The target is a phosphohistidine phosphatase from Bacteroidota. Its binding site is made largely of loops and helices, with a cluster of basic side chains alongside aromatic and proline surfaces.

Target sequence: MKQLIIFRHGKAEQNTMAIDDYDRELTERGKRNANDMGAFILKKAGVPDLILSSSAKRAHQTAIIAAKSIGYPENEIQTDQNLYFAPERWIMNVLSKLPDNINSCIFVGHNPGLTDLINSLGVQLDNLPTASTACFEFNVDSWREVSTDQANFKWLKIAKEL

Starting design, an 82-residue minibinder: NLLRLIDDGRFSPGDHERFLRWYKRYFRDYERSKRELGPDDPETRSYLDEAEEYLSNALHAAIGSPEEKEEILRELERIKRQ

The binder's helix 2 runs past the target's Arg8, Lys11, Arg24 and Arg58. Helix 1 lies against target Pro112, Asp126 and Asn127, and the loop before it reaches target Phe85 and Trp90. All structures and binding effects described here are computed, not measured in a laboratory.

Trial 1 makes R18L/E52P, which comes out behind the starting design in the prediction. Binder Leu18 rests on target Pro112 but gives up the arginine's salt bridge to Asp116. Binder Glu52 pairs with target Lys11 and hydrogen-bonds to Gln14, whereas proline only grazes target Asn15 and may distort helix 2. The pose shifts, and either change could be responsible. The starting design remains the template, the best design so far.

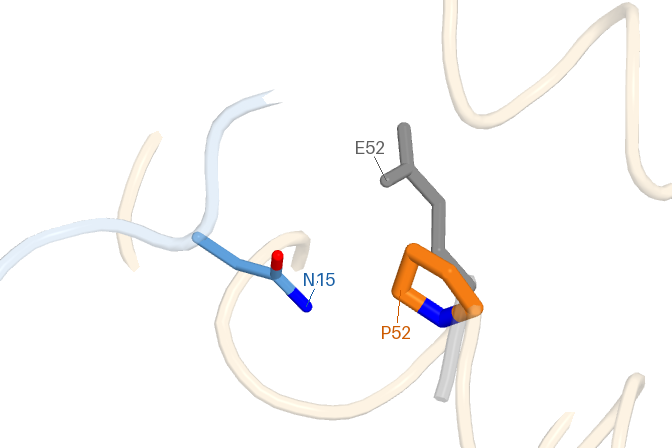
E52P near target Asn15, with the old binder laid onto the new pose, the old side chain in gray, the new in orange and the target in blue. Dashes in these pictures mark polar contacts in a single prediction; only those that persist from model to model count as bonds in the text.

In trial 2, F19L/S56P, predicted binding is weaker than the template's. Binder Phe19 lies against target Asn111 and Pro112, and the smaller leucine keeps only Pro112. Proline replaces the lightly engaged binder Ser56 and meets target Asp21, but it cannot donate a helical hydrogen bond. The binder shifts, and its Asp49 loses a salt bridge to target Arg29. Both changes are dropped.

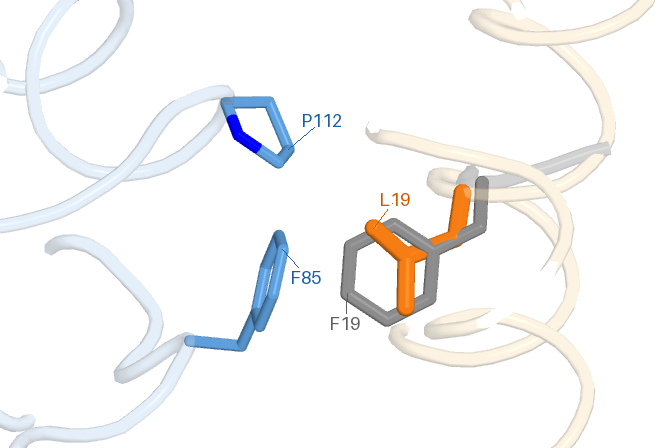
F19L beside target Phe85 and Pro112, with the old binder overlaid on the new pose.

Trial 3, F11Y, underperforms in silico. Either ring at this binder loop position sits against target Phe85, so the contacts do not explain the loss.

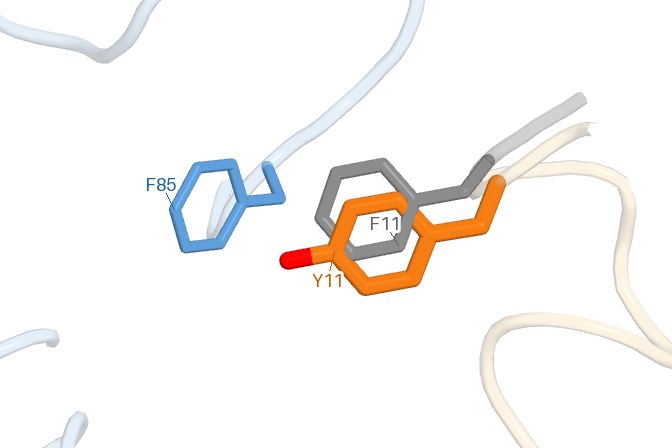
F11Y next to target Phe85.

Trial 4 introduces D15N, which is expected to enhance affinity. Both side chains only brush target Pro112 from helix 1. Removing a negative charge may help, though no contact accounts for the gain. D15N enters the template.

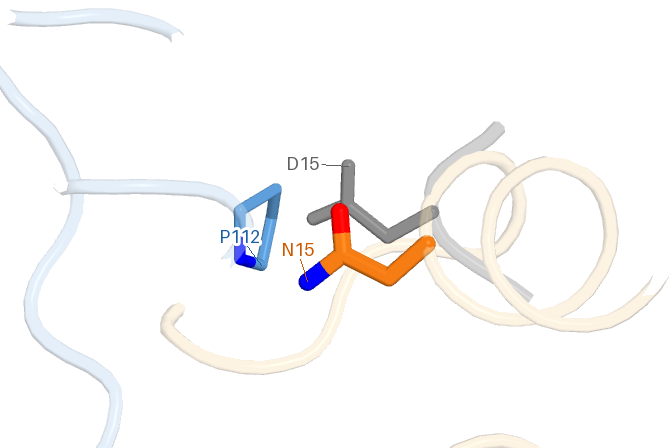
D15N near target Pro112.

With F19Y in trial 5, predicted binding is much weaker. The binder's ring stays on target Pro112 but exchanges its packing against Asn111 for a hydrogen bond to that residue's backbone. Binder Trp22 loses its hold on target Asp126, and binder Tyr47 its hydrogen bond to target Lys160. Accommodating the hydroxyl seems to cost more than the new bond returns.

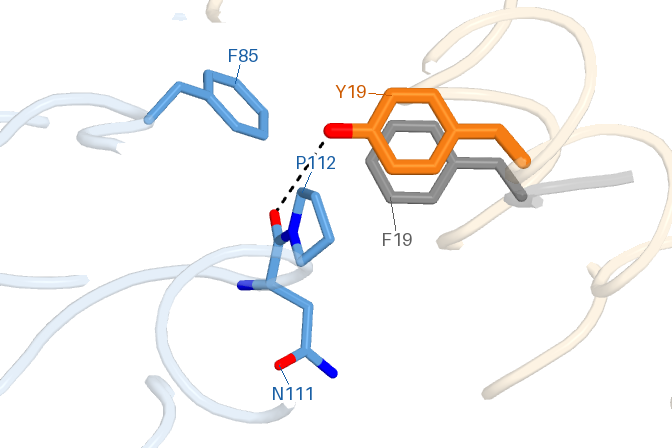
F19Y among target Phe85, Asn111 and Pro112.

Trial 6, Y26F/R45M, comes out far behind in the prediction. In helix 1, Phe26 still touches target Asn127 but lacks the hydroxyl that hydrogen-bonds to it. In helix 2, Met45 lies against target Arg29 and removes a close pairing of positive charges. Binder Trp22 again parts from target Asp126. The cost cannot be assigned to either change alone.

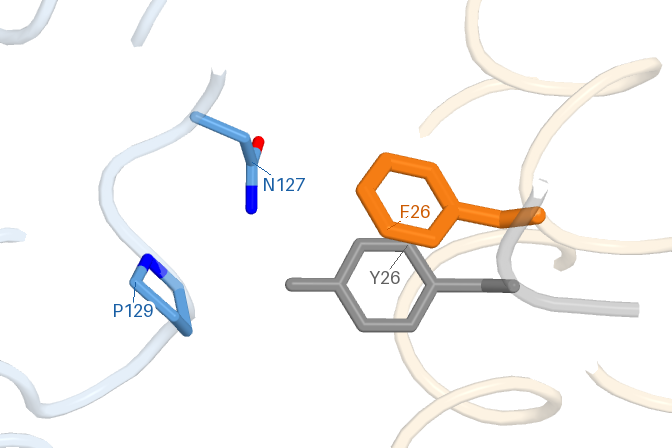
Y26F beside target Asn127 and Pro129.

Trial 7 combines D8R/E52P and is expected to reduce affinity sharply. In the template, binder Asp8 rests on target Trp90, and binder Glu52 engages target Lys11 and Gln14. The variant cannot be placed reliably, so its contacts are unknown. Proline within helix 2 is again a suspect, though D8R may contribute.

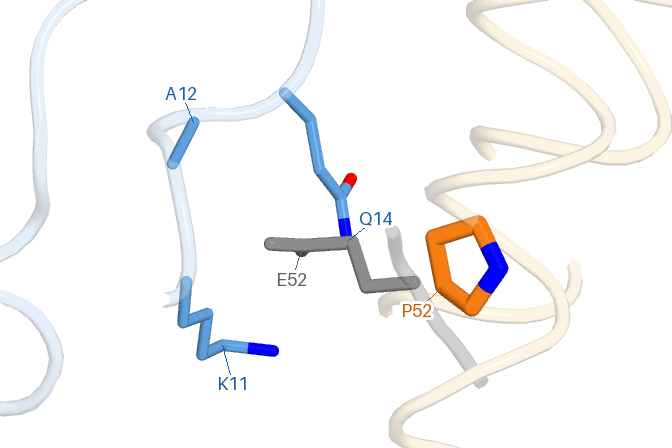
E52P with target Lys11, Ala12 and Gln14.

R45K, in trial 8, underperforms by a wide margin in silico. Binder Arg45 sits close to the like-charged target Arg29, while lysine finds no lasting contact, and the bond from binder Tyr47 to target Lys160 disappears. These differences hardly explain so large a loss, but they suggest that arginine offers something beyond its charge.

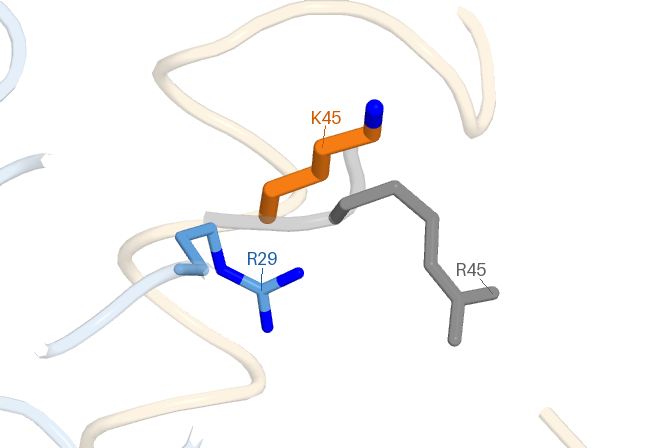
R45K near target Arg29.

Trial 9 makes N1Y, and predicted binding is far weaker. The binder's first residue, previously free of the target, now lies on target Gln81 and hydrogen-bonds to its backbone. Meanwhile binder Trp22 loses its packing and hydrogen bonds with target Asp126. A new contact at the edge may come at the expense of a more valuable one.

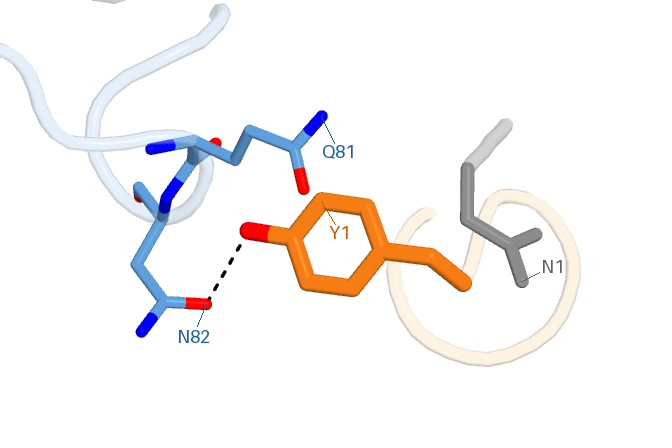
N1Y beside target Gln81 and Asn82.

Trial 10, S46F/N57D, comes out ahead in the prediction. Both helix 2 positions start with only glancing contacts. Binder Phe46 now covers target Pro129 and Lys160, whose ring and long aliphatic chain suit a nonpolar partner. Binder Asp57 forms salt bridges with target Arg8, Arg24 and Arg58 and touches Phe85, plausibly outweighing its closeness to target Asp21. Either change could supply the gain, and both join D15N in the template.

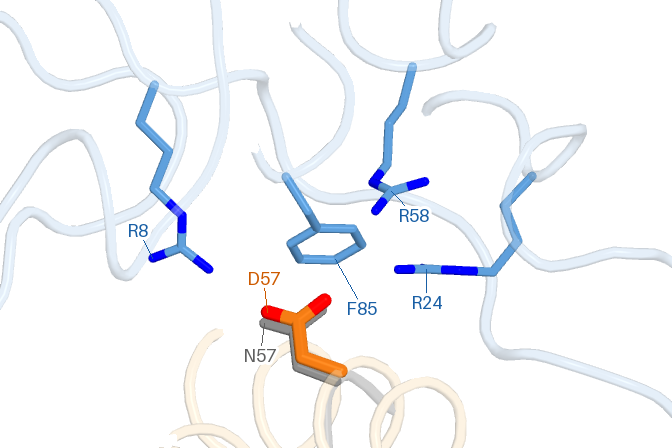
N57D among target Arg8, Arg24, Arg58 and Phe85.

In trial 11, P13R/Y47A outperforms the template in silico. Binder position 13 has no stable target contact before or after, and alanine at 47 removes a faint touch on target Lys160. Binder Glu43 now lies against that lysine and binder Arg10 regains a hydrogen bond to the target's Tyr84 backbone, while binder Asp57 loses its bridge to target Arg58. The benefit may be indirect, as the contacts give no clear cause. Both changes are carried forward.

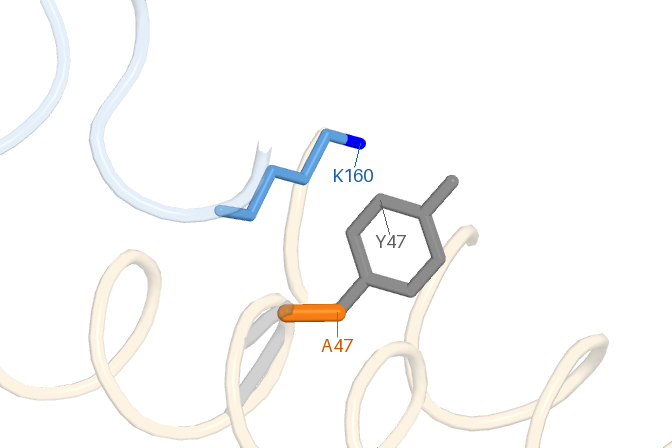
Y47A near target Lys160.

Trial 12, E52Y/S56G, is expected to reduce affinity greatly. Binder Tyr52 still reaches target Lys11 and Gln14 but cannot replace the glutamate's salt bridge. Glycine at 56 sheds most of serine's light contacts and may loosen helix 2. Neighbouring binder Glu53 also loses its bridges to target Lys11 and Arg58, suggesting wider damage to the charge network.

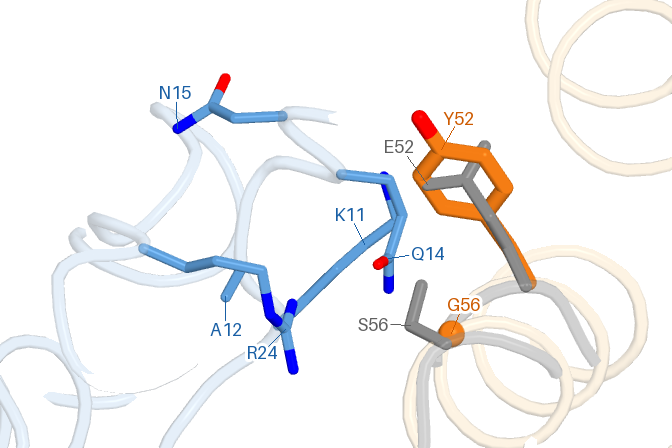
E52Y/S56G with target Lys11, Ala12, Gln14, Asn15 and Arg24.

For N1H/H60Q in trial 13, predicted binding is about the same. Binder His1 picks up a contact with target Tyr22. In helix 2, Gln60 stays against target Asp21 but lacks the histidine's contact with Phe85 and hydrogen bond to Tyr84. The effects may be small or may cancel, and the template is unchanged.

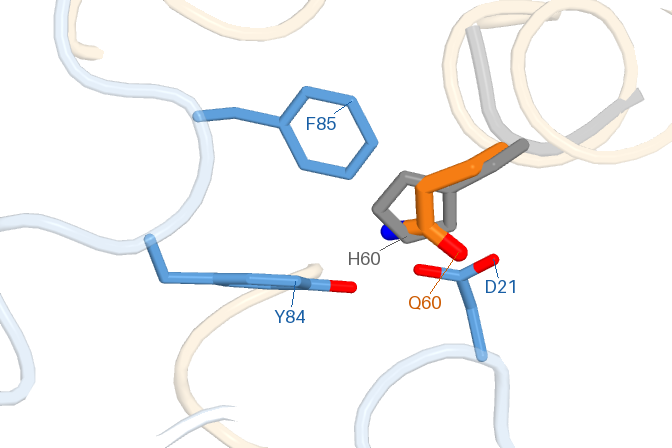
H60Q beside target Asp21, Tyr84 and Phe85.

Trial 14 makes E53V/L59I, which comes out far behind in the prediction. The template's Glu53 bridges to target Lys11, Arg24 and Arg58 and hydrogen-bonds to the Ala12 backbone, while its Leu59 rests on target Asn15. No dependable binding pose emerges for the variant. Valine can make none of those polar bonds, which is the likelier cause, though both new residues are β-branched and less suited to a helix.

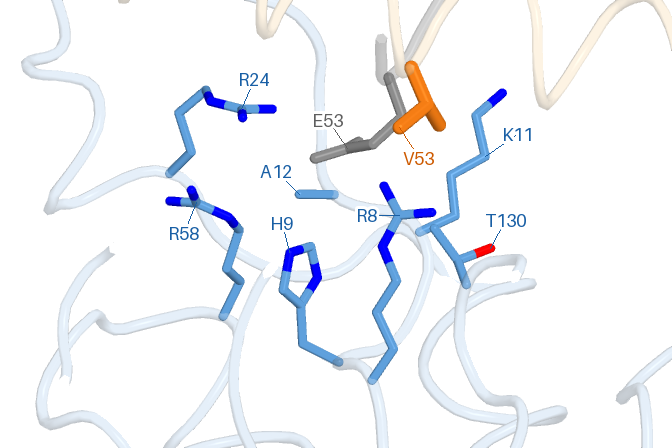
E53V among target Arg8, His9, Lys11, Ala12, Arg24, Arg58 and Thr130.

Trial 15, R10A, finishes roughly level in silico. From the binder's loop, Arg10 hydrogen-bonds to the backbone of target Asn82 and Tyr84 and lies across Phe85 and Trp90. Alanine keeps none of this. Those contacts may be worth little, or may be offset as binder Asp57 recovers target Arg58 and binder Arg18 meets target Pro112. The template keeps Arg10.

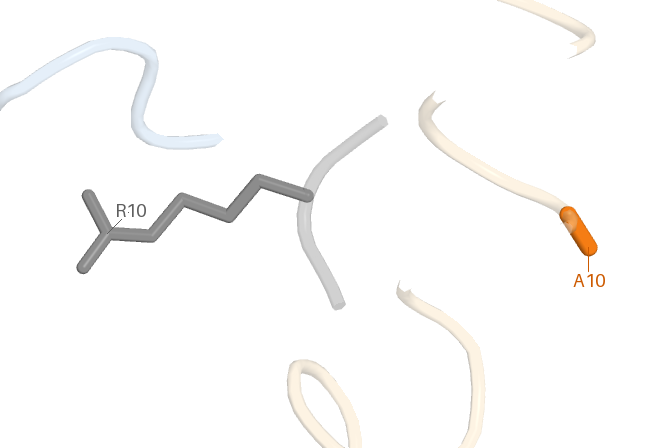
R10A with the old binder overlaid on the new pose and no target residue near enough to draw.

With F11M/Y54D in trial 16, predicted binding is much weaker. Binder Met11 loses the phenylalanine's contact with target Phe85. Binder Tyr54 lies against target Arg8 and Asn127 and hydrogen-bonds to both and to Asn111. Aspartate gains a salt bridge to Arg8 and keeps a bond to Asn127, but the ring's packing is gone and the pose moves. The added charge apparently cannot make up for losing both aromatic rings.

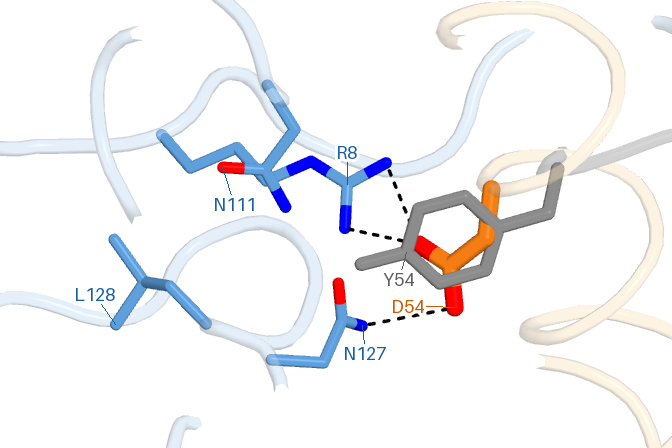
Y54D with target Arg8, Asn111, Asn127 and Leu128.

The best design overall is the template from trial 11, carrying P13R/D15N/S46F/Y47A/N57D. It comes out far ahead of the start in the prediction, with a confidently modelled interface.

Final sequence: NLLRLIDDGRFSRGNHERFLRWYKRYFRDYERSKRELGPDDPETRFALDEAEEYLSDALHAAIGSPEEKEEILRELERIKRQ

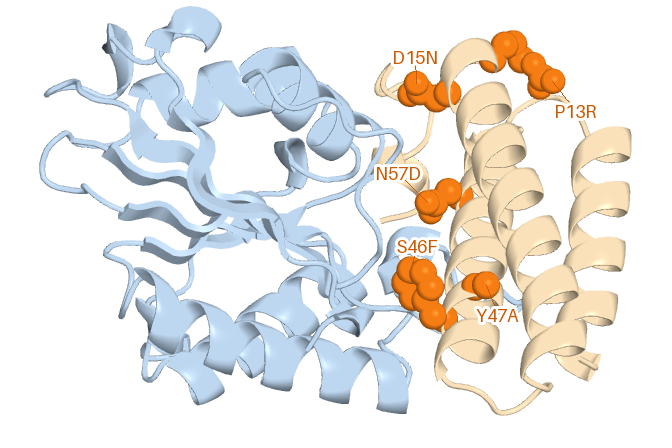
The final complex, with the target in pale blue, the binder in pale orange and side chains that differ from the start as orange spheres.

The predictions favor a binder with an acidic face on helix 2, where Glu50, Glu52, Glu53 and Asp57 meet the target's cluster of Arg8, Lys11, Arg24 and Arg58. Around it they favor aromatic binder residues: Phe11 on target Phe85, Phe19 on Pro112, Trp22 on Asp126, Tyr26 and Tyr54 on Asn127, and Phe46 on Pro129. Support for several of these comes only from paired changes or modelled contacts. Single changes favor asparagine over aspartate at binder position 15 and arginine over lysine at 45, while Arg10 appears dispensable. The predictions argue against adding hydroxyls at 11 and 19, placing tyrosine at 1, and making changes that draw binder Trp22 off target Asp126. Less directly, they disfavor proline or glycine within helix 2 and loss of the acids at 52 and 53.